Let's start with the starting design, a nanobody, and how it sits on its target, a bacterial Ig-like domain-containing protein from Flavimobilis soli. Both chains are numbered sequentially from their first residue.

Target sequence: MRKAKAQTAVKVVKKPTAGKSGSVRVTVTAKGSSVRAGGSYVVKVRGKVVAKGRLTNGTGTARLPKLAAGKHKVQVSYKGSPQVAKANRTITVTVR

Starting design: EVQLVESGGGLVQAGGSLRLSCAASGSTFKFFLARWYRQAPGKQRELVASILDDGDTDYVDSVKGRFTISRDNAENTLYLQMNSLKPEDTAVYYCWDLGGGDDDNPYWGQGTQVTVSS

Predicted complex (target, then binder):
């Protein structure tokens, strides 16, 4: 029995600036059924885990570390659950 | 202040089609993770379809192949094309988006009624 694919949304909810941390909101649902996903996720910048979290009703918020000014690729790795396959989604976060 | 406003609902015979629209009233608002929900009388509100800002879509099984969610970034409008309508599609349809401010409160529309006669 195959796991459903994940639909993973990642939004900047607190915009980072030089010297101030930002935050992202992660929302994961199962494709095809709209079931809210359980399980955990990690957030990576340049391959390094910078935050971890667990989903509550398919949603979690992760605080980013302080980042230098510029553009950063932020990867959210959803670790999967018994019903929903793991997935990655990358966004670009601009720090000013 | 942003408000989502649905339109395009109405009464239609089974097998017919309707196109719902959702417009945002803020000049700087852009849809992000957008969805359509519906609520039939006496039932819980249920997700119908969703679309991410990269165009990735998802649908519940009961509407797959019949409904198409889409977005128009130039008009900042969300659409739901509903084909092959069935009486069980009768509901109030709500526009939703995970956009907005610093808190975790998404935006909801007021709803538009869709009634499918047998």
């Amino acid at each position: 029995m195959r796991k459903a694919k994940a639909q993973t949304a990642v939004k900047v909810v607190k915009k980072p600036t030089a010297g101030k941390s930002g935050s992202v909101r992660v929302t994961v649902t199962a494709k095809g059924s709209s079931v809210r996903a359980g399980g955990s996720y990690v957030v990576k910048v340049r391959g390094k885990v910078v935050a971890k979290g667990r989903l509550t009703n398919g949603t979690g918020t992760a605080r980013l570390p302080k980042l230098a000014a510029g553009k950063h690729k932020v990867q959210v790795s959803y670790k999967g659950s018994p019903q929903v396959a793991k997935a990655n989604r990358t966004i670009t976060v601009t720090v000013r | 202040e942003v408000q989502l406003v649905e339109s395009g609902g109405g009464l239609v015979q089974a097998g017919g089609s309707l196109r719902l629209s959702c417009a945002a009233s803020g000049s700087t608002f852009k849809f992000f993770l957008a969805r359509w929900y519906r609520q039939a009388p006496g039932k819980q509100r249920e997700l119908v379809a969703s679309i991410l800002d990269d165009g990735d879509t998802d649908y519940v099984d009961s509407v797959k192949g019949r409904f198409t969610i889409s977005r128009d970034n130039a008009e900042n409008t969300l659409y739901l094309q509903m084909n092959s309508l069935k009486p069980e599609d009768t509901a109030v349809y709500y526009c939703w988006d995970l956009g907005g401010g610093d808190d975790d409160n998404p935006y909801w529309g007021q709803g538009t009624q869709v009634t499918v006669s047998s």

All the structures here are computed, and so is every binding effect I describe: these are predictions, not measurements.

In the model, the binder lies across target strands rich in lysine and arginine, plus a nearby loop. From CDR1, binder F32 covers target V10 and K11, and L33 meets A9. From CDR2, L52 rests on Q7 and A9, S50 hydrogen-bonds to Q7, D54 pairs with R89, and D56 pairs with K31. D58 lies against K31 and hydrogen-bonds to the backbone of G32. From CDR3, L98 meets T27, the backbones of G99 and G100 hydrogen-bond to K11, and D104 pairs with R25. Framework residue L47 touches S34.

## Variant 1

Our first variant carries two mutations, A to S at position 34 and L to D at position 52. A34 has no steady contact with the target, while L52 rests on target Q7 and A9.

Should the binder carry this pair, its affinity for the target is predicted to fall. The working design stays as it is. The model can't place either new side chain reliably, so there are no new contacts to read. A likely reason is that aspartate brings a charge to a spot where leucine offered a greasy surface to A9.

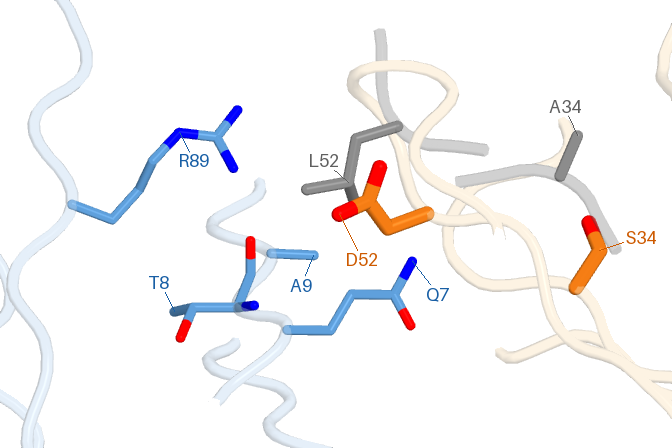
L to D at position 52 and A to S at position 34, with old side chains gray, new ones orange, and target residues Q7, T8, A9 and R89 blue. These views use one predicted model apiece and draw its polar contacts as dashes; some don't hold up in repeat predictions, and the text doesn't count them.

## Variant 2

Next come three mutations: L to N at position 33, L to I at position 52, and D to G at position 54. In the working design, L33 meets target A9, L52 covers Q7 and A9, and D54 makes a salt bridge with R89.

As for this trio, the binder is predicted to hold the target more loosely, and none of it is kept. The new side chains have no dependable placement. Polar asparagine is probably a poor partner for A9, but three changes at once leave the blame shared.

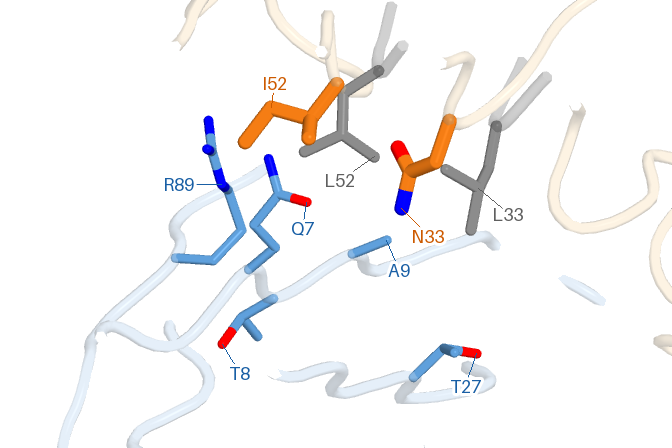
L to I at position 52 and L to N at position 33, near target residues Q7, A9, T27 and R89.

## Variant 3

Here we have L to A at position 33 and D to P at position 104. L33 touches target A9. D104, out in CDR3, lies against R25 and forms a salt bridge with it.

Model output for this pair: impaired predicted binding to the target. We go on with the working design unchanged. The new contacts can't be read with confidence, but proline has no negative charge to offer R25, which may be part of the cost.

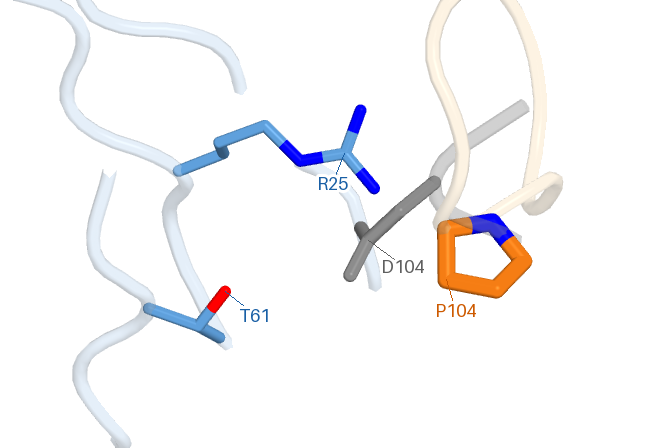
D to P at position 104, with target residues R25 and T61.

## Variant 4

Now L to T at position 52, together with D to N at position 58. L52 covers target Q7 and A9; D58 sits against K31 and hydrogen-bonds to the backbone of G32.

Binding-wise, this variant is predicted to be about unchanged, and the working design stays in place. T52 keeps Q7 but gives up A9. N58 holds both of the old contacts, and the backbone of D56 picks up a hydrogen bond to Q7. Asparagine is close to aspartate in size and can still hydrogen-bond, which probably explains why position 58 copes without its charge.

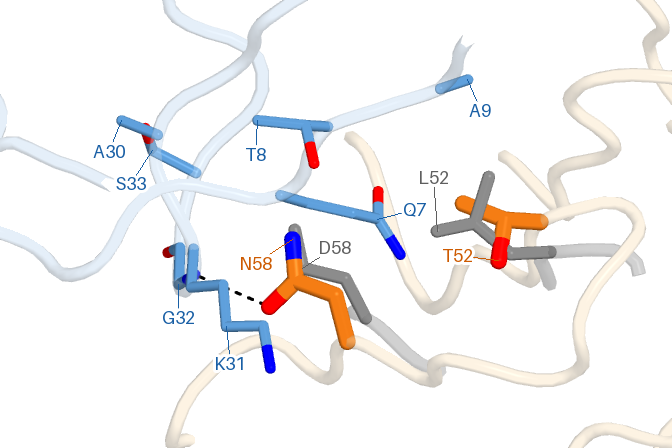
D to N at position 58 and L to T at position 52, beside target residues Q7, A9, K31 and G32.

## Variant 5

This one pairs D to S at position 56 with G to R at position 99. D56 makes a salt bridge with target K31, and the backbone of G99 hydrogen-bonds to K11.

The binder bearing these two mutations is predicted to underperform the working design, so neither goes forward. The model offers no trustworthy position for either residue. Charge is the likely theme: one mutation removes a negative charge and the other adds a positive one, against a target surface that is already positive.

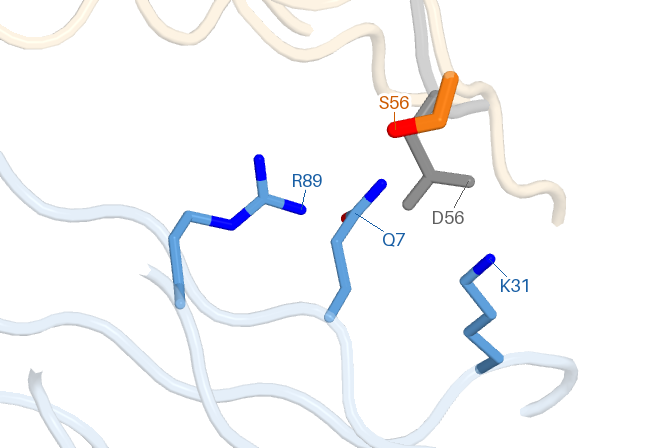
D to S at position 56, laid onto the working design's pose, with target residues Q7, K31 and R89.

## Variant 6

Three mutations again: F to L at position 32, L to T at position 33, and S to K at position 50. F32 covers target V10 and K11, L33 meets A9, and S50 hydrogen-bonds to Q7.

Should the binder carry all three, its predicted affinity for the target will fall. We keep the working design. The replacements aren't placed clearly enough to describe their contacts. The first two mutations shrink the greasy surface facing A9 and V10, which may well hurt, though lysine at position 50 could also contribute.

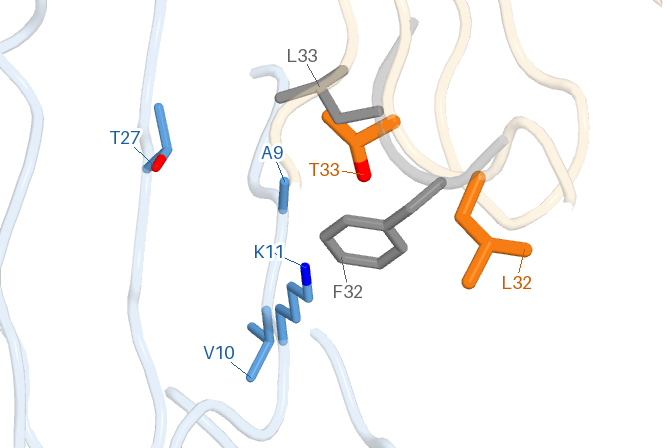
F to L at position 32 and L to T at position 33, laid onto the working design's pose, near target residues A9, V10, K11 and T27.

## Variant 7

Two leucines become acids here: L to D at position 52 and L to E at position 98. L52 rests on target Q7 and A9, and L98 on T27.

With this pair, the binder is predicted to grip the target more loosely, and the mutations are dropped. No reliable new contacts emerge. The plausible reading is that charged side chains make poor replacements for leucines in contact with A9 and T27, even on a target that is positive overall.

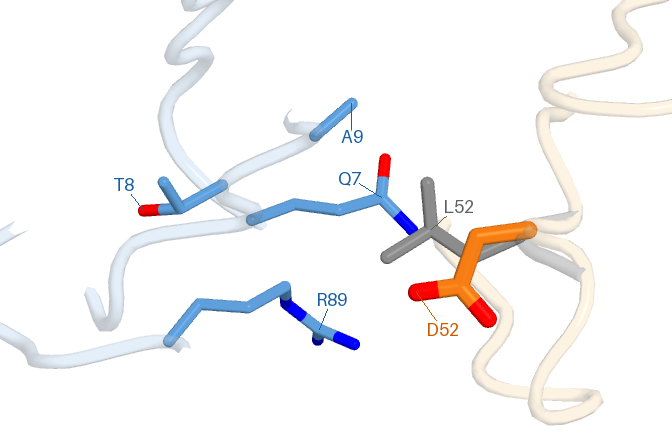
L to D at position 52, laid onto the working design's pose, with target residues Q7, T8, A9 and R89.

## Variant 8

All three mutations are in CDR3: L to F at position 98, G to S at position 100, and D to T at position 102. L98 touches target T27, the backbone of G100 hydrogen-bonds to K11, and D102 has no steady contact.

Model output for this trio: predicted binding to the target is impaired. The working design carries on as before. The new side chains land nowhere certain. Added bulk at positions 98 and 100 may disturb the loop, but nothing here separates the three.

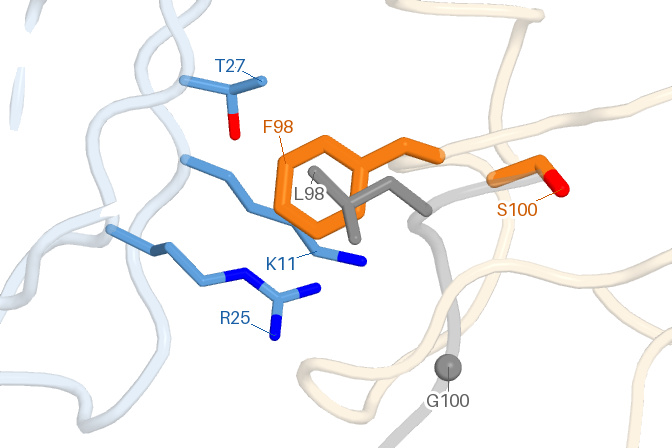
L to F at position 98 and G to S at position 100, near target residues K11, R25 and T27.

## Variant 9

We have L to V at position 52, L to Q at position 98, and G to W at position 99. L52 covers target Q7 and A9, L98 meets T27, and G99 offers K11 a backbone hydrogen bond.

Binding-wise, this variant is predicted to be greatly improved. All three mutations go into the working design. V52 keeps both old contacts, while Q98 has no steady one. W99 keeps the backbone hydrogen bond and now lies against K11, R25, T27 and T59. That broad aromatic surface is the likeliest source of the gain, although the three mutations arrive together.

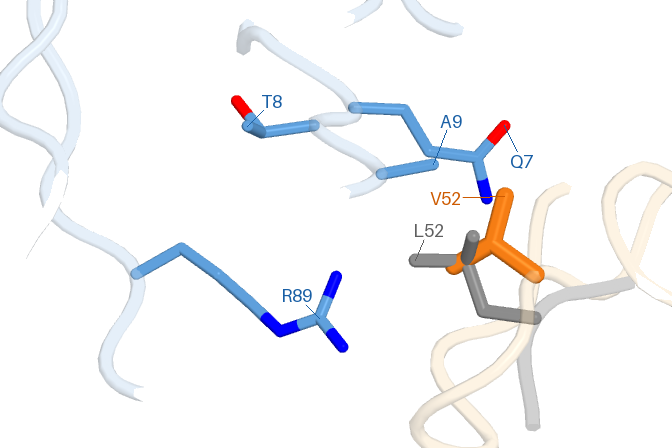
L to V at position 52, with target residues Q7, T8, A9 and R89.

## Variant 10

Starting from that updated design, we take T to S at position 28 and Q to L at position 98. Neither T28 nor Q98 has a steady contact with the target.

The binder bearing this pair is predicted to outperform the working design, and both mutations are carried forward. S28 still touches nothing steadily. L98 only grazes T27, while W99 shifts onto A9 and lets go of T59. Leucine's greasy side chain may suit this spot better than glutamine's polar one, but the contact changes are modest and don't fully explain the result.

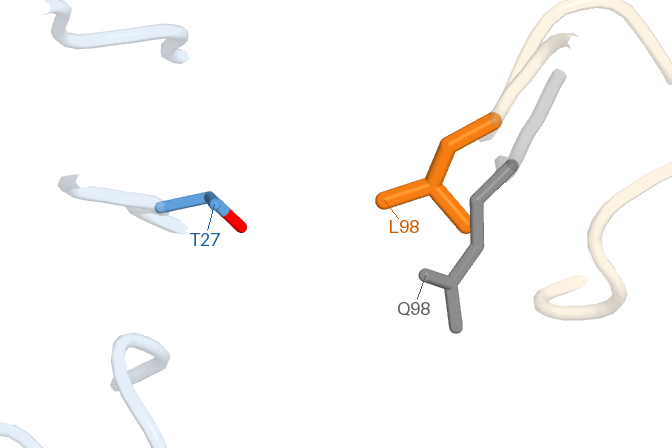
Q to L at position 98, beside target residue T27.

## Variant 11

Now V to L at position 52 and G to L at position 101. V52 covers target Q7 and A9, and the backbone of G101 hydrogen-bonds to K11.

Should the binder carry both, its affinity for the target is predicted to fall sharply. The working design is left alone. Neither leucine is placed with any certainty. Since valine to leucine is a mild step, the bulk added at glycine 101 is the more likely problem.

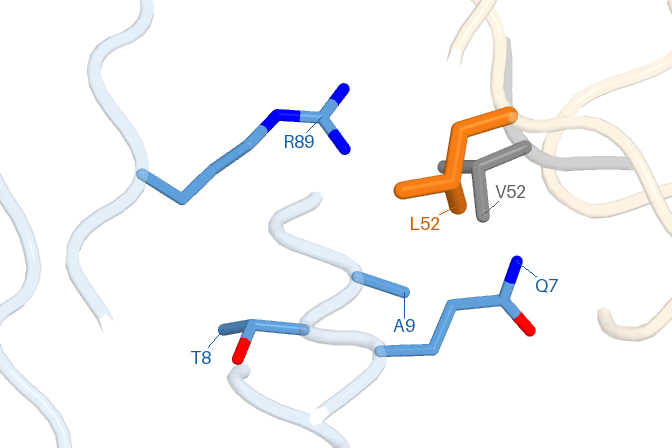
V to L at position 52, with target residues Q7, T8, A9 and R89.

## Variant 12

Here F becomes S at position 32 and D becomes E at position 54. F32 covers target V10 and K11; D54 lies against R89 and pairs with it.

With these two, the binder is predicted to hold the target more loosely, so we leave them out. S32 and E54 both lose steady contact, and L47 lets go of S33 and S34. V52 does reach R89, and the D56 backbone hydrogen-bonds to Q7. Small, polar serine probably can't replace the phenylalanine's cover.

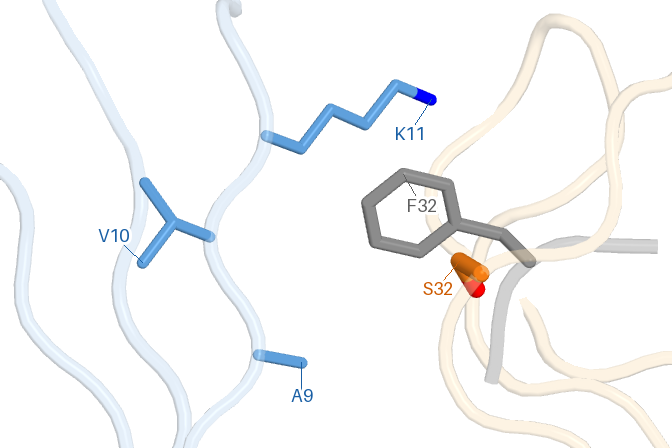
F to S at position 32, near target residues A9, V10 and K11.

## Variant 13

Three mutations: L to I at position 33, D to P at position 53, and G to Q at position 101. L33 lightly touches target Q7, A9 and T27, D53 makes a salt bridge with R89, and G101 gives K11 a backbone hydrogen bond.

Model output for this trio: strongly impaired predicted binding to the target. We return to the working design. The predicted placement is too uncertain to describe new contacts. Losing the negative charge opposite R89 could matter, but it can't be separated from the other two changes.

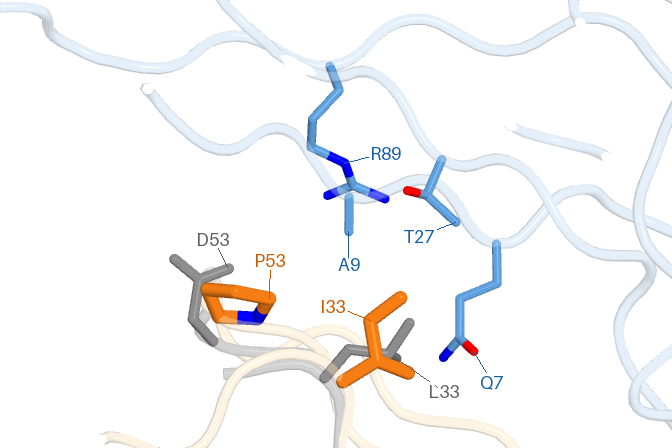
L to I at position 33 and D to P at position 53, with target residues Q7, A9, T27 and R89.

## Variant 14

This variant has F to L at position 32, D to Y at position 58, and G to Q at position 101. F32 covers target V10 and K11, D58 serves K31 and the backbone of G32, and the G101 backbone hydrogen-bonds to K11.

Binding-wise, it is predicted to be badly impaired, and nothing is kept. The model settles on no clear arrangement for the three. Tyrosine and glutamine are both much larger than the residues they replace, so crowding is a fair suspicion.

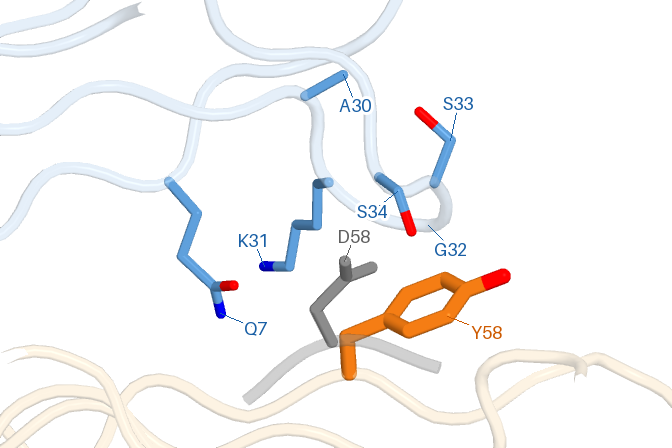
D to Y at position 58, beside target residues Q7, K31, G32 and S34.

## Variant 15

We turn to W to L at position 99 and D to E at position 104. W99 spreads over target A9, K11, R25, V26 and T27, with a backbone hydrogen bond to K11. D104 makes a salt bridge with R25.

The binder bearing this pair is predicted to fall far short of the working design, which stays put. E104 keeps the salt bridge and also lies against R25. L99 keeps the backbone hydrogen bond but covers only K11 and R25. The lost aromatic surface is therefore the likelier cause.

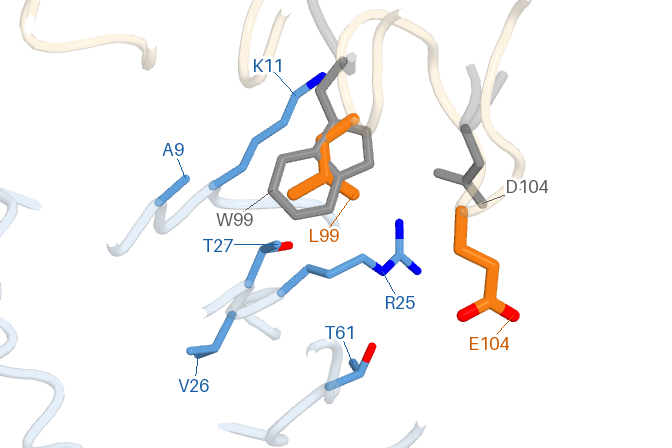
W to L at position 99 and D to E at position 104, with target residues A9, K11, R25, V26 and T27.

## Variant 16

Next, D to E at position 54 and G to S at position 101. D54 lies against target R89 and pairs with it; G101 makes its backbone hydrogen bond to K11.

Should the binder carry both, its affinity for the target is predicted to hold about steady. The working design doesn't change. E54 loses steady contact with R89, S50 loses its hydrogen bond to Q7, and W99 leaves A9. S101 keeps the backbone hydrogen bond. Binder D53 still pairs with R89, which may cushion the loss at position 54.

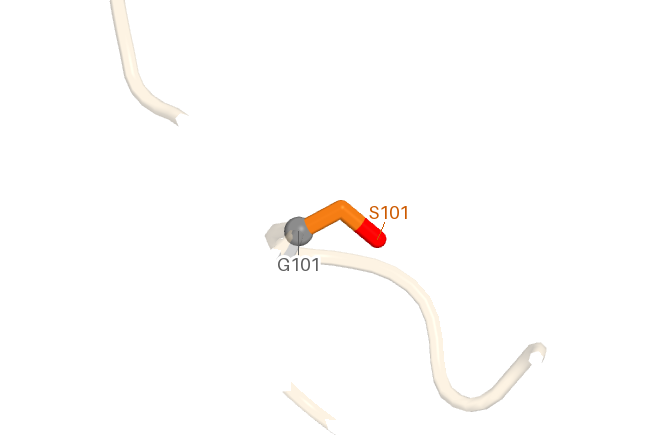
G to S at position 101, where no target residue is close enough to be drawn.

## Variant 17

Three mutations: L to I at position 33, V to T at position 52, and D to Y at position 58. L33 lightly touches target Q7, A9 and T27, V52 covers Q7 and A9, and D58 holds K31 and the backbone of G32.

With this trio, the binder is predicted to hold the target much more loosely, and the working design stands. I33 rests on Q7 and A9, T52 keeps only Q7, and Y58 lies against K31 and G32 without the old hydrogen bond. R35 gains several hydrogen bonds, but L47 loses S33 and S34. Tyrosine's bulk may be what disrupts this edge.

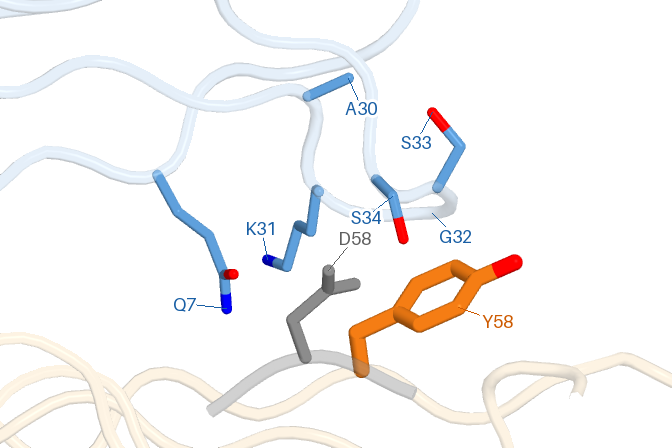
D to Y at position 58, near target residues Q7, K31, G32, S33 and S34.

## Variant 18

Here are V to L at position 52 and D to N at position 54. V52 covers target Q7 and A9, while D54 lies against R89 and pairs with it.

Model output for this pair: improved predicted binding to the target. Both mutations join the working design. L52 keeps Q7 and A9. N54 still lies against R89, without the salt bridge. R35 gains a hydrogen bond to Q7 and L47 reaches G32, while S50 loses Q7. D53 can still supply the negative charge for R89, which may be why asparagine is acceptable next door.

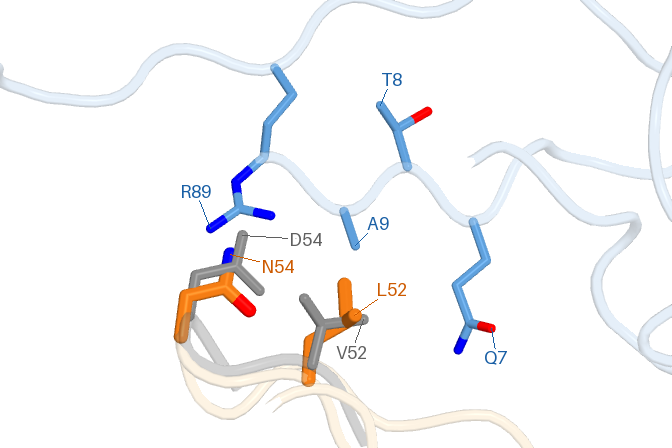
V to L at position 52 and D to N at position 54, with target residues Q7, T8, A9 and R89.

## What this target wants

That last working design is the best of the series, and it is predicted to bind far better than the start. Positions 52 and 98 are back to leucine, so it differs from the start only by S28, N54 and W99.

Final design: EVQLVESGGGLVQAGGSLRLSCAASGSSFKFFLARWYRQAPGKQRELVASILDNGDTDYVDSVKGRFTISRDNAENTLYLQMNSLKPEDTAVYYCWDLWGGDDDNPYWGQGTQVTVSS

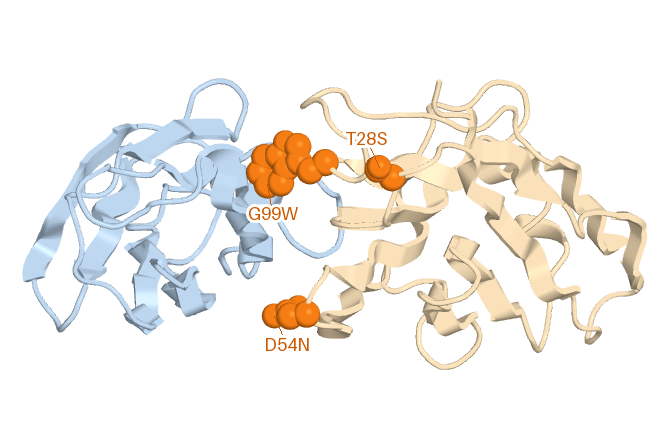
The whole final complex, with the target pale blue, the binder pale orange, and side chains that differ from the start shown as orange spheres.

The predictions favor a broad aromatic at binder position 99, lying over target A9 through K11 and R25 through T27. Tryptophan arrives with the largest gain, and its change to leucine comes with a large loss, though each time in company.

They favor a greasy residue at position 52, against Q7 and A9. Leucine and valine both appear in improved designs, threonine is tolerated once, and aspartate appears only in weaker ones. Phenylalanine at 32 and leucine at 33 look worth keeping, since every variant that changes them does worse, always alongside other mutations. Leucine also seems to suit position 98, although glutamine passes through one improved design.

Around the edges, acids suit the target's positive charges: D53 for R89, D104 for R25 and, more tentatively, D56 for K31. Position 54 is more forgiving, accepting glutamate or asparagine. At 58, a small side chain that can hydrogen-bond to the backbone of G32 seems to matter more than charge; asparagine is tolerated, while tyrosine appears only in much weaker variants.

The predictions advise against bulk at glycine 101, where serine is tolerated but leucine and glutamine come with large losses. They also advise against acids at 52 or 98, and against added positive charge facing this already positive surface. Whether any of these designs truly binds is still unknown.